The target is an HTH tetR-type domain-containing protein.

Target sequence: MSKPRLSPDDWIFTGFNALAEHGPTALKAEVLARRVGSSKGSFYWHFPDVAGFHRAMMELWEQRAVTDIIDALAPVPTPRDRLRALAQIAQKTPAELDPNQASESAIRAWARAEPLVRQTVDRVDARRLAYLDSLLTEAKVPPTPYSKMIYATLIGLDDLPNSQNLSPNPLCHLIELILAQSPA

Starting minibinder sequence: GEADLEAIRELREELKRTIREGPAEVKKVAEEGGSEQDVEVAAVEGALAVAEVKRRLPWRIEDYLKRQ

The two are predicted to dock like this:
Amino acid sequence: MSKPRLSPDDWIFTGFNALAEHGPTALKAEVLARRVGSSKGSFYWHFPDVAGFHRAMMELWEQRAVTDIIDALAPVPTPRDRLRALAQIAQKTPAELDPNQASESAIRAWARAEPLVRQTVDRVDARRLAYLDSLLTEAKVPPTPYSKMIYATLIGLDDLPNSQNLSPNPLCHLIELILAQSPA
Amino acid sequence: GEADLEAIRELREELKRTIREGPAEVKKVAEEGGSEQDVEVAAVEGALAVAEVKRRLPWRIEDYLKRQ
């Protein structure tokens, strides 16, 4: 029985894991193919070149990290509850629930050397800050300085060891402190 | 082949399960005394899980059909 062909997402998740473990030098067709027990030919069947693979990685990251999150929060009735839910979702390590989740600190490190990645990170940051600004405004909380305080805390916690074991979660706690400054 | 059809079947079953598990988890959280916020977080997590499965299934089906 032949096994089903790897999906484009299977290759991309392998790429994010390799990036986190070994850095961007691991994002070569031969290395990734060995990692999954496949061939360079199978990789190139999905991706015309490594640059195209990098673009696919960045597109999937932005979709999951921004677009899917915003869409999942849209049914939540109030901007205050969206902020609270966002902080709780960000608290969970995506790797604990989804071992294919990208390490954002590894992506930011990669951006230092790769213009496409830098461009994507800048766009993700802008979209996330704009979303936070909109939630804070709708919640009648000044977006400045609070949107950057929230976002800088998220970035910093992602890069700190053992930050996911903290109780209470610092991002959730920060959200509650901020919301308490402006009564509902 | 047969492996491709089984993979499609497995993903379809995963989608059905994921669609059911979201509301079931929401109900479980409410029954265990969870706050309104706890209930809403469970619902959001369910929606994210469905989005993940929905992305993979159409590709697997299309790939299978192209190889017929």

The structures and binding effects described here, however plausible, were computed rather than measured.

Variant p.Asp4Met, assessed against the target, gave a large predicted loss in affinity. Asp4, in the binder's first helix, had only grazed the target's Pro4 and Arg5, and the methionine variant could not be placed reliably on the target. A negative charge near Arg5 may have been useful, but so faint a contact did not explain so large a loss. The starting design remained the parent.

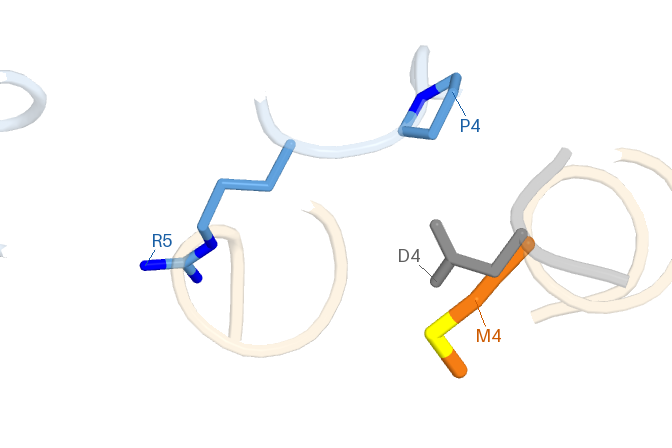
The p.Asp4Met variant laid onto the parent's pose, with the old side chain in gray, the new one in orange and target Pro4 and Arg5 in blue. In every panel, a dashed line is a polar contact in that particular model; the text counts only contacts that most of the models share.

Predicted binding with p.Arg60Asp worsened. Arg60, in the binder's second helix, had formed a hydrogen bond to the backbone of target Arg5, whereas aspartate found no lasting partner. Binder Ala7 also lost its packing against target Pro4. Aspartate probably lacked both the reach and the hydrogen-bond donors to stand in for arginine, and it was not kept.

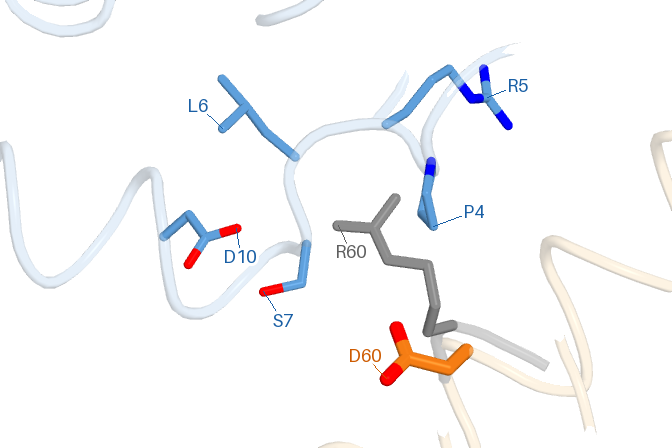
Replacement p.Arg60Asp beside target Arg5, Ser7 and Asp10.

When the binder carried p.Gln37Asp, its computed affinity fell sharply. Gln37, in the second helix, had rested against target Arg84. Aspartate might seem a natural partner for that arginine, but it lay near the target's acidic Asp81 and Glu176, which probably repelled it. The binder shifted, and its Trp59 lost contact with target Leu6. The parent was retained.

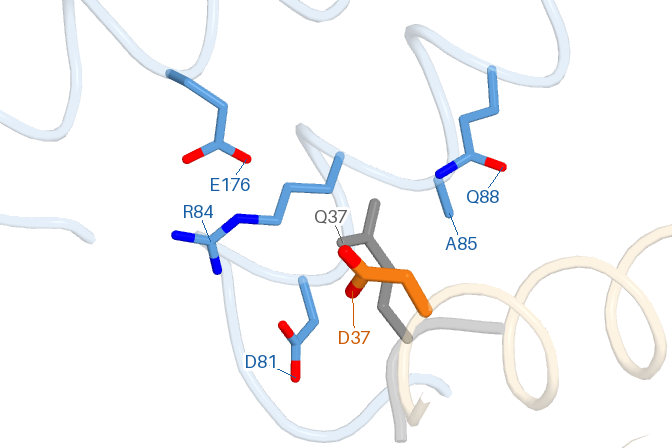
Replacement p.Gln37Asp among target Asp81, Arg84 and Glu176.

Variant p.Glu52Tyr, modelled against the target, showed a large loss in affinity. Glu52, midway along the binder's second helix, had packed against target Arg64 and formed a salt bridge with it, despite the target's nearby Asp68 and Asp98. The variant had no dependable pose and was discarded. Either the missing charge or the bulky ring could have been responsible.

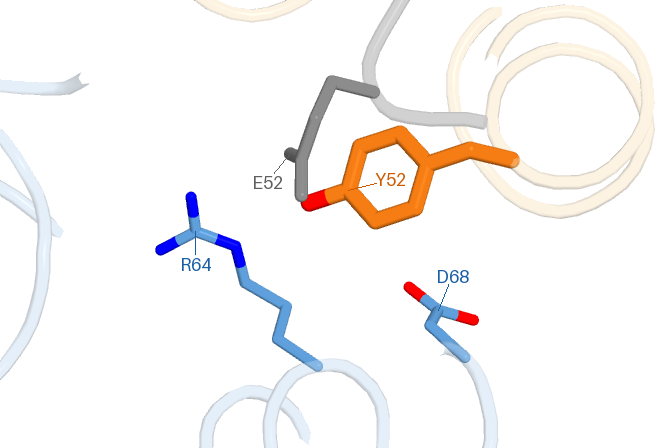
The p.Glu52Tyr variant laid onto the parent's pose near target Arg64 and Asp68.

Binding with p.Ala47Arg was predicted to improve. Ala47, in the binder's second helix, had touched only target Ala72. Arginine kept that contact, reached target Pro75 and added a hydrogen bond to the Ala72 backbone. Its long stem and polar tip apparently suited this spot, where a target helix gives way to a loop. Elsewhere, target Arg5 gained a backbone hydrogen bond with binder Asp4 and packing from binder Arg67. This variant became the parent.

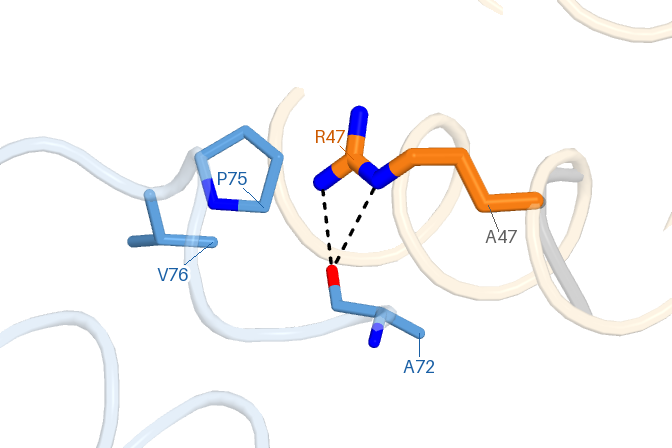
Replacement p.Ala47Arg beside target Ala72, Pro75 and Val76.

Once the binder carried p.Arg47Leu, its expected affinity fell steeply. No reliable pose emerged, but a leucine side chain cannot supply arginine's hydrogen bond to target Ala72. Since alanine had allowed a pose without that bond, leucine's branched shape may also have fitted poorly. The binder kept Arg47.

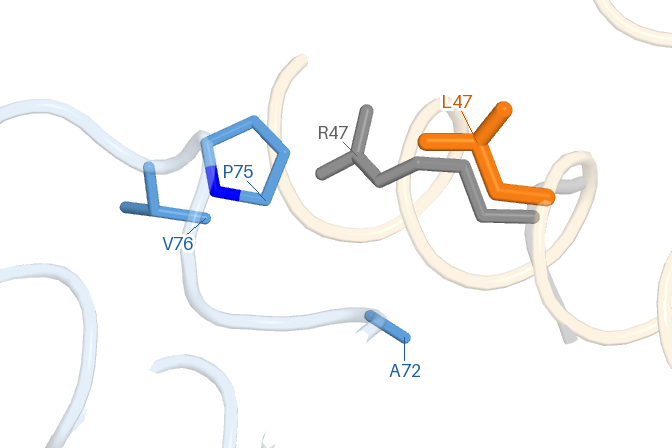
The p.Arg47Leu variant laid onto the parent's pose near target Ala72, Pro75 and Val76.

Variant p.Asp63Asn brought essentially no change in predicted affinity. Asp63, late in the binder's second helix, had formed a salt bridge with target Arg5, while the neutral asparagine merely brushed target Trp45. The contacts of binder Asp4 and Arg67 with Arg5 also disappeared, suggesting that these links were dispensable. With nothing gained, the parent stayed.

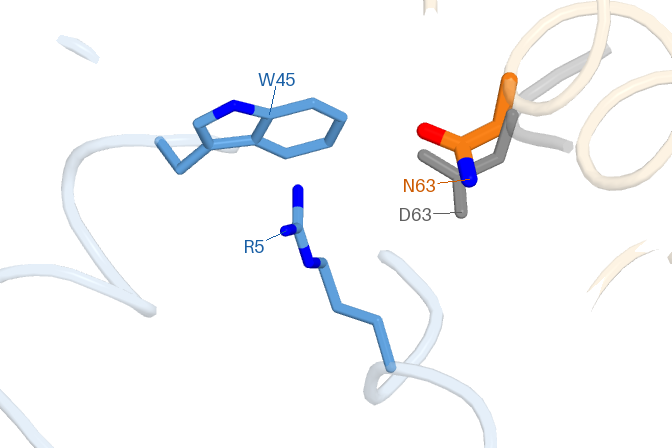
Replacement p.Asp63Asn with target Arg5 and Trp45.

Modelled binding with p.Asp4Tyr worsened. Tyrosine gave up aspartate's hydrogen bond to the target's Arg5 backbone and made no stable contact of its own. Losing that bond had been tolerated in the previous variant, so the wider changes may have mattered more: binder Ala7 left target Pro4, and binder Arg60 lost both its hydrogen bond to Arg5 and its salt bridge with target Asp10. The replacement was dropped.

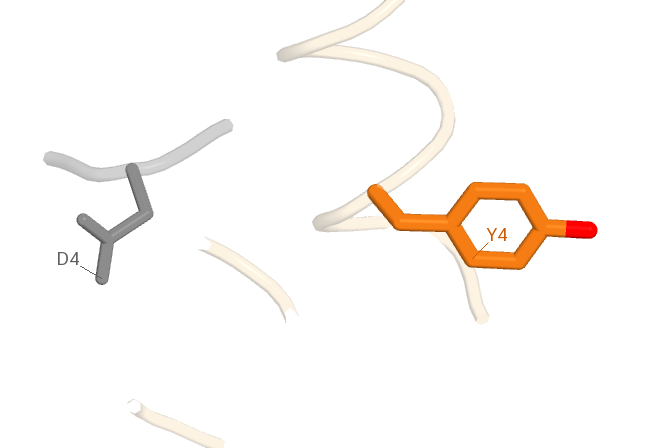
Replacement p.Asp4Tyr, with the parent laid onto the variant's pose and no target residue near enough to draw.

With p.Arg56His in the binder, predicted affinity fell. At this second-helix position, arginine and histidine alike only skimmed target Asp9, so the local contacts did not explain the result. Binder Asp4, Ala7 and Arg60 did lose contacts with target Pro4 and Arg5, hinting at an indirect effect. The parent was unchanged.

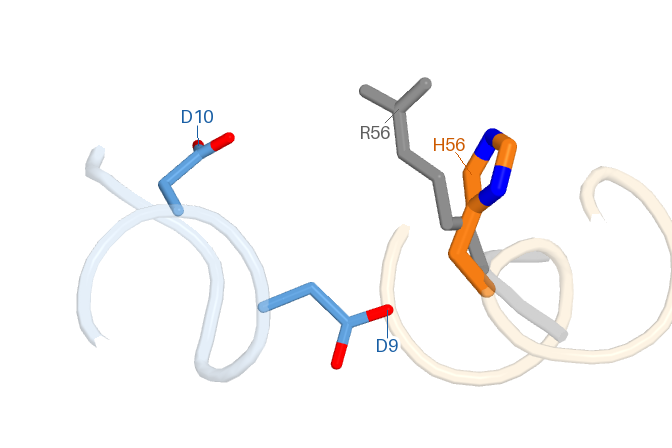
Replacement p.Arg56His near target Asp9 and Asp10.

Variant p.Gln37Ile, assessed against the target, gave a large computed loss in affinity. Glutamine had lain against target Arg84, whereas the isoleucine variant had no trustworthy pose and was set aside. Charge repulsion could not account for this one. Aspartate and isoleucine both branch closer to the backbone than glutamine does, so the site may prefer a longer, flexible, neutral polar side chain.

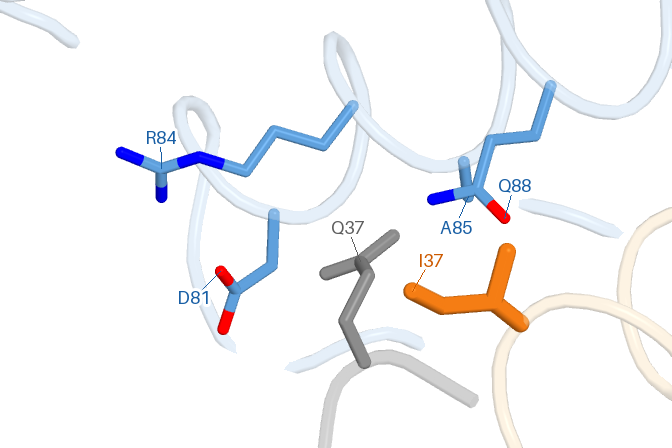
The p.Gln37Ile variant laid onto the parent's pose near target Asp81, Arg84, Ala85 and Gln88.

Predicted binding with p.Trp59Leu improved. Trp59, in the binder's second helix, had spread over the target's Arg5 through Pro8 and His46, while leucine scarcely reached target Asp9. However, binder Ala3 now met target Ser2, binder Arg60 packed against target Ser7, and binder Asp63 traded its salt bridge with target Arg5 for a hydrogen bond to target Trp45. Removing the large ring may have let its neighbors settle better, a reminder that a residue with many contacts can still be worth replacing. This variant, which also carried Arg47, became the parent.

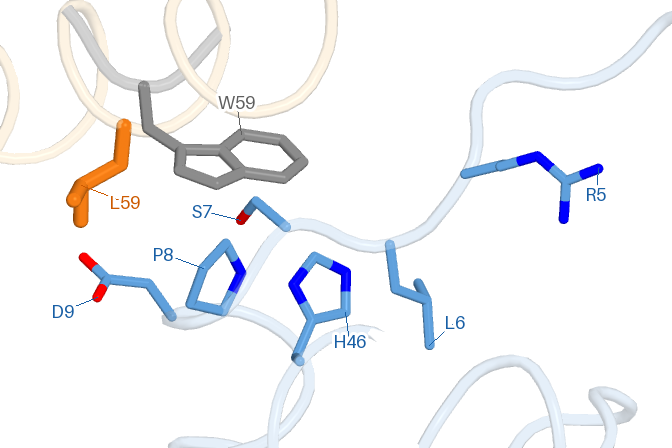
Replacement p.Trp59Leu beside target Arg5 through Asp9 and His46.

When this new parent carried p.Gln37Ile, its expected affinity fell sharply. Glutamine had still been resting on target Arg84, and isoleucine again left the binder without a credible pose. The change farther along the helix had evidently not relaxed this preference, and glutamine stayed.

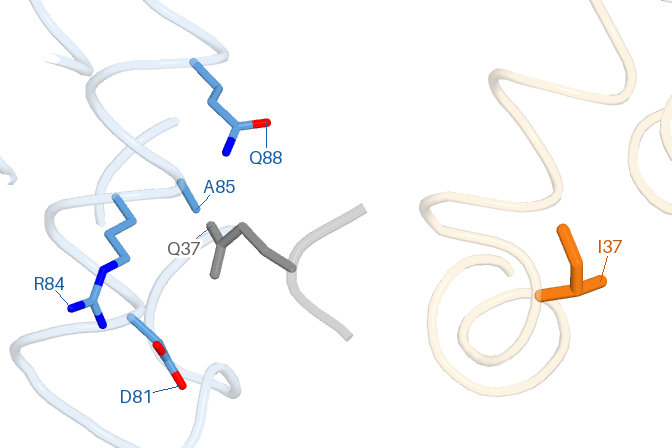
The p.Gln37Ile variant laid onto the Leu59 parent's pose near target Asp81, Arg84, Ala85 and Gln88.

Variant p.Arg47Leu, modelled on the same parent, showed a large loss in affinity. It removed the side chain that had bonded to the target's Ala72 backbone and lain against its Pro75, and once more the complex could not be modelled with confidence. The repeat supported a preference for arginine's reach and polar tip, and arginine was retained.

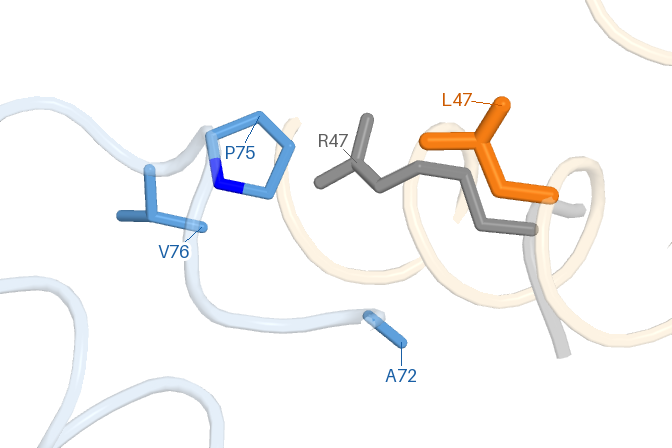
The p.Arg47Leu variant laid onto the Leu59 parent's pose beside target Ala72, Pro75 and Val76.

Computed binding with p.Glu52Met held about steady. Methionine gave up the salt bridge with target Arg64, but packed against that residue and target Asp98, and removed a negative charge near target Asp9 and Asp68. Meanwhile, a salt bridge with Asp9 passed from binder Arg55 to binder Arg56. Gains and losses plausibly cancelled, which suggested that tyrosine's earlier trouble lay more in shape than in lost charge. The parent kept Glu52.

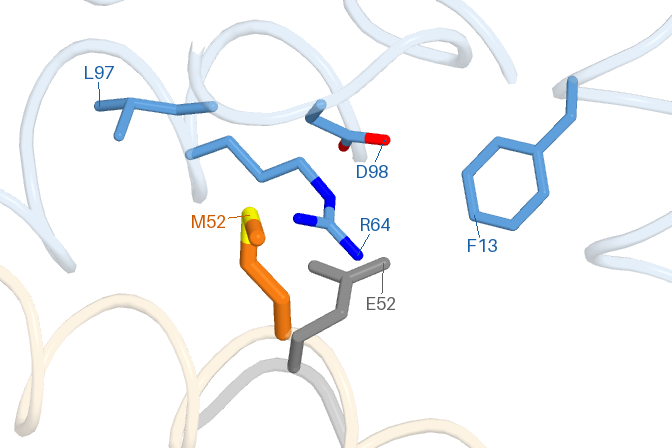
Replacement p.Glu52Met among target Phe13, Arg64, Leu97 and Asp98.

When the binder carried p.Arg55Asp, its predicted affinity rose. Arg55, in the second helix, had formed a salt bridge with target Asp9 but sat near the positive target Arg64. Aspartate kept the packing against target Leu60 and removed that repulsion, though it lay near the negative target Asp68. Binder Arg56 took over the bridge to Asp9, and binder Glu40 and Ala51 gained packing against target Val76 and Asp68, respectively, while the first helix lost some contacts. Relief near Arg64 and better seating of the second helix probably outweighed the costs, and the replacement was kept.

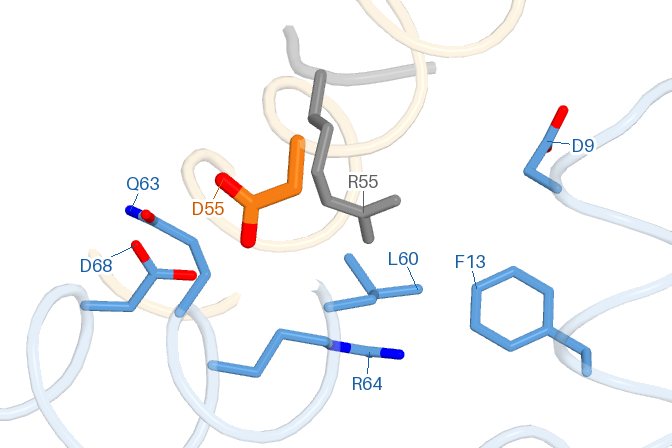
Replacement p.Arg55Asp among target Asp9, Leu60, Arg64 and Asp68.

The best design combined p.Ala47Arg, p.Trp59Leu and p.Arg55Asp. It was predicted to bind far better than the starting design, and its interface was modelled with confidence.

Final sequence: GEADLEAIRELREELKRTIREGPAEVKKVAEEGGSEQDVEVAAVEGRLAVAEVKDRLPLRIEDYLKRQ

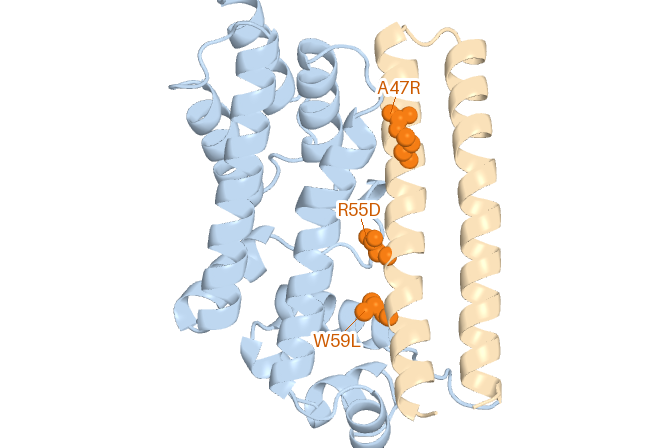
The whole final complex, with the target in pale blue, the binder in pale orange and the side chains changed from the start as orange spheres.

Taken together, the predictions favored a binder that laid its second helix along the target. Binder Val41, Val44 and Leu48, though never varied, supplied hydrophobic packing over target Ile69, Ala72, Leu73, Ala85 and Ile89. Beside them, the preferred side chains were a neutral glutamine at 37 against target Arg84 and an arginine at 47 reaching the target's Ala72 backbone. Near target Arg64, position 52 accepted a flexible glutamate or methionine, and 55 did better with aspartate than arginine.

Farther along, the favored binder paired Arg56 and Arg60 with target Asp9 and Asp10, and set the modestly sized Leu59 against target Asp9 and Ile12. Binder Asp63 and Arg67 formed hydrogen bonds with target His46 and Trp45, respectively, while binder Asp4 formed a salt bridge with target Arg5. The predictions argued against methionine or tyrosine at binder position 4, aspartate or isoleucine at 37, leucine at 47, bulky rings at 52 and 59, and giving up the arginines at 56 and 60.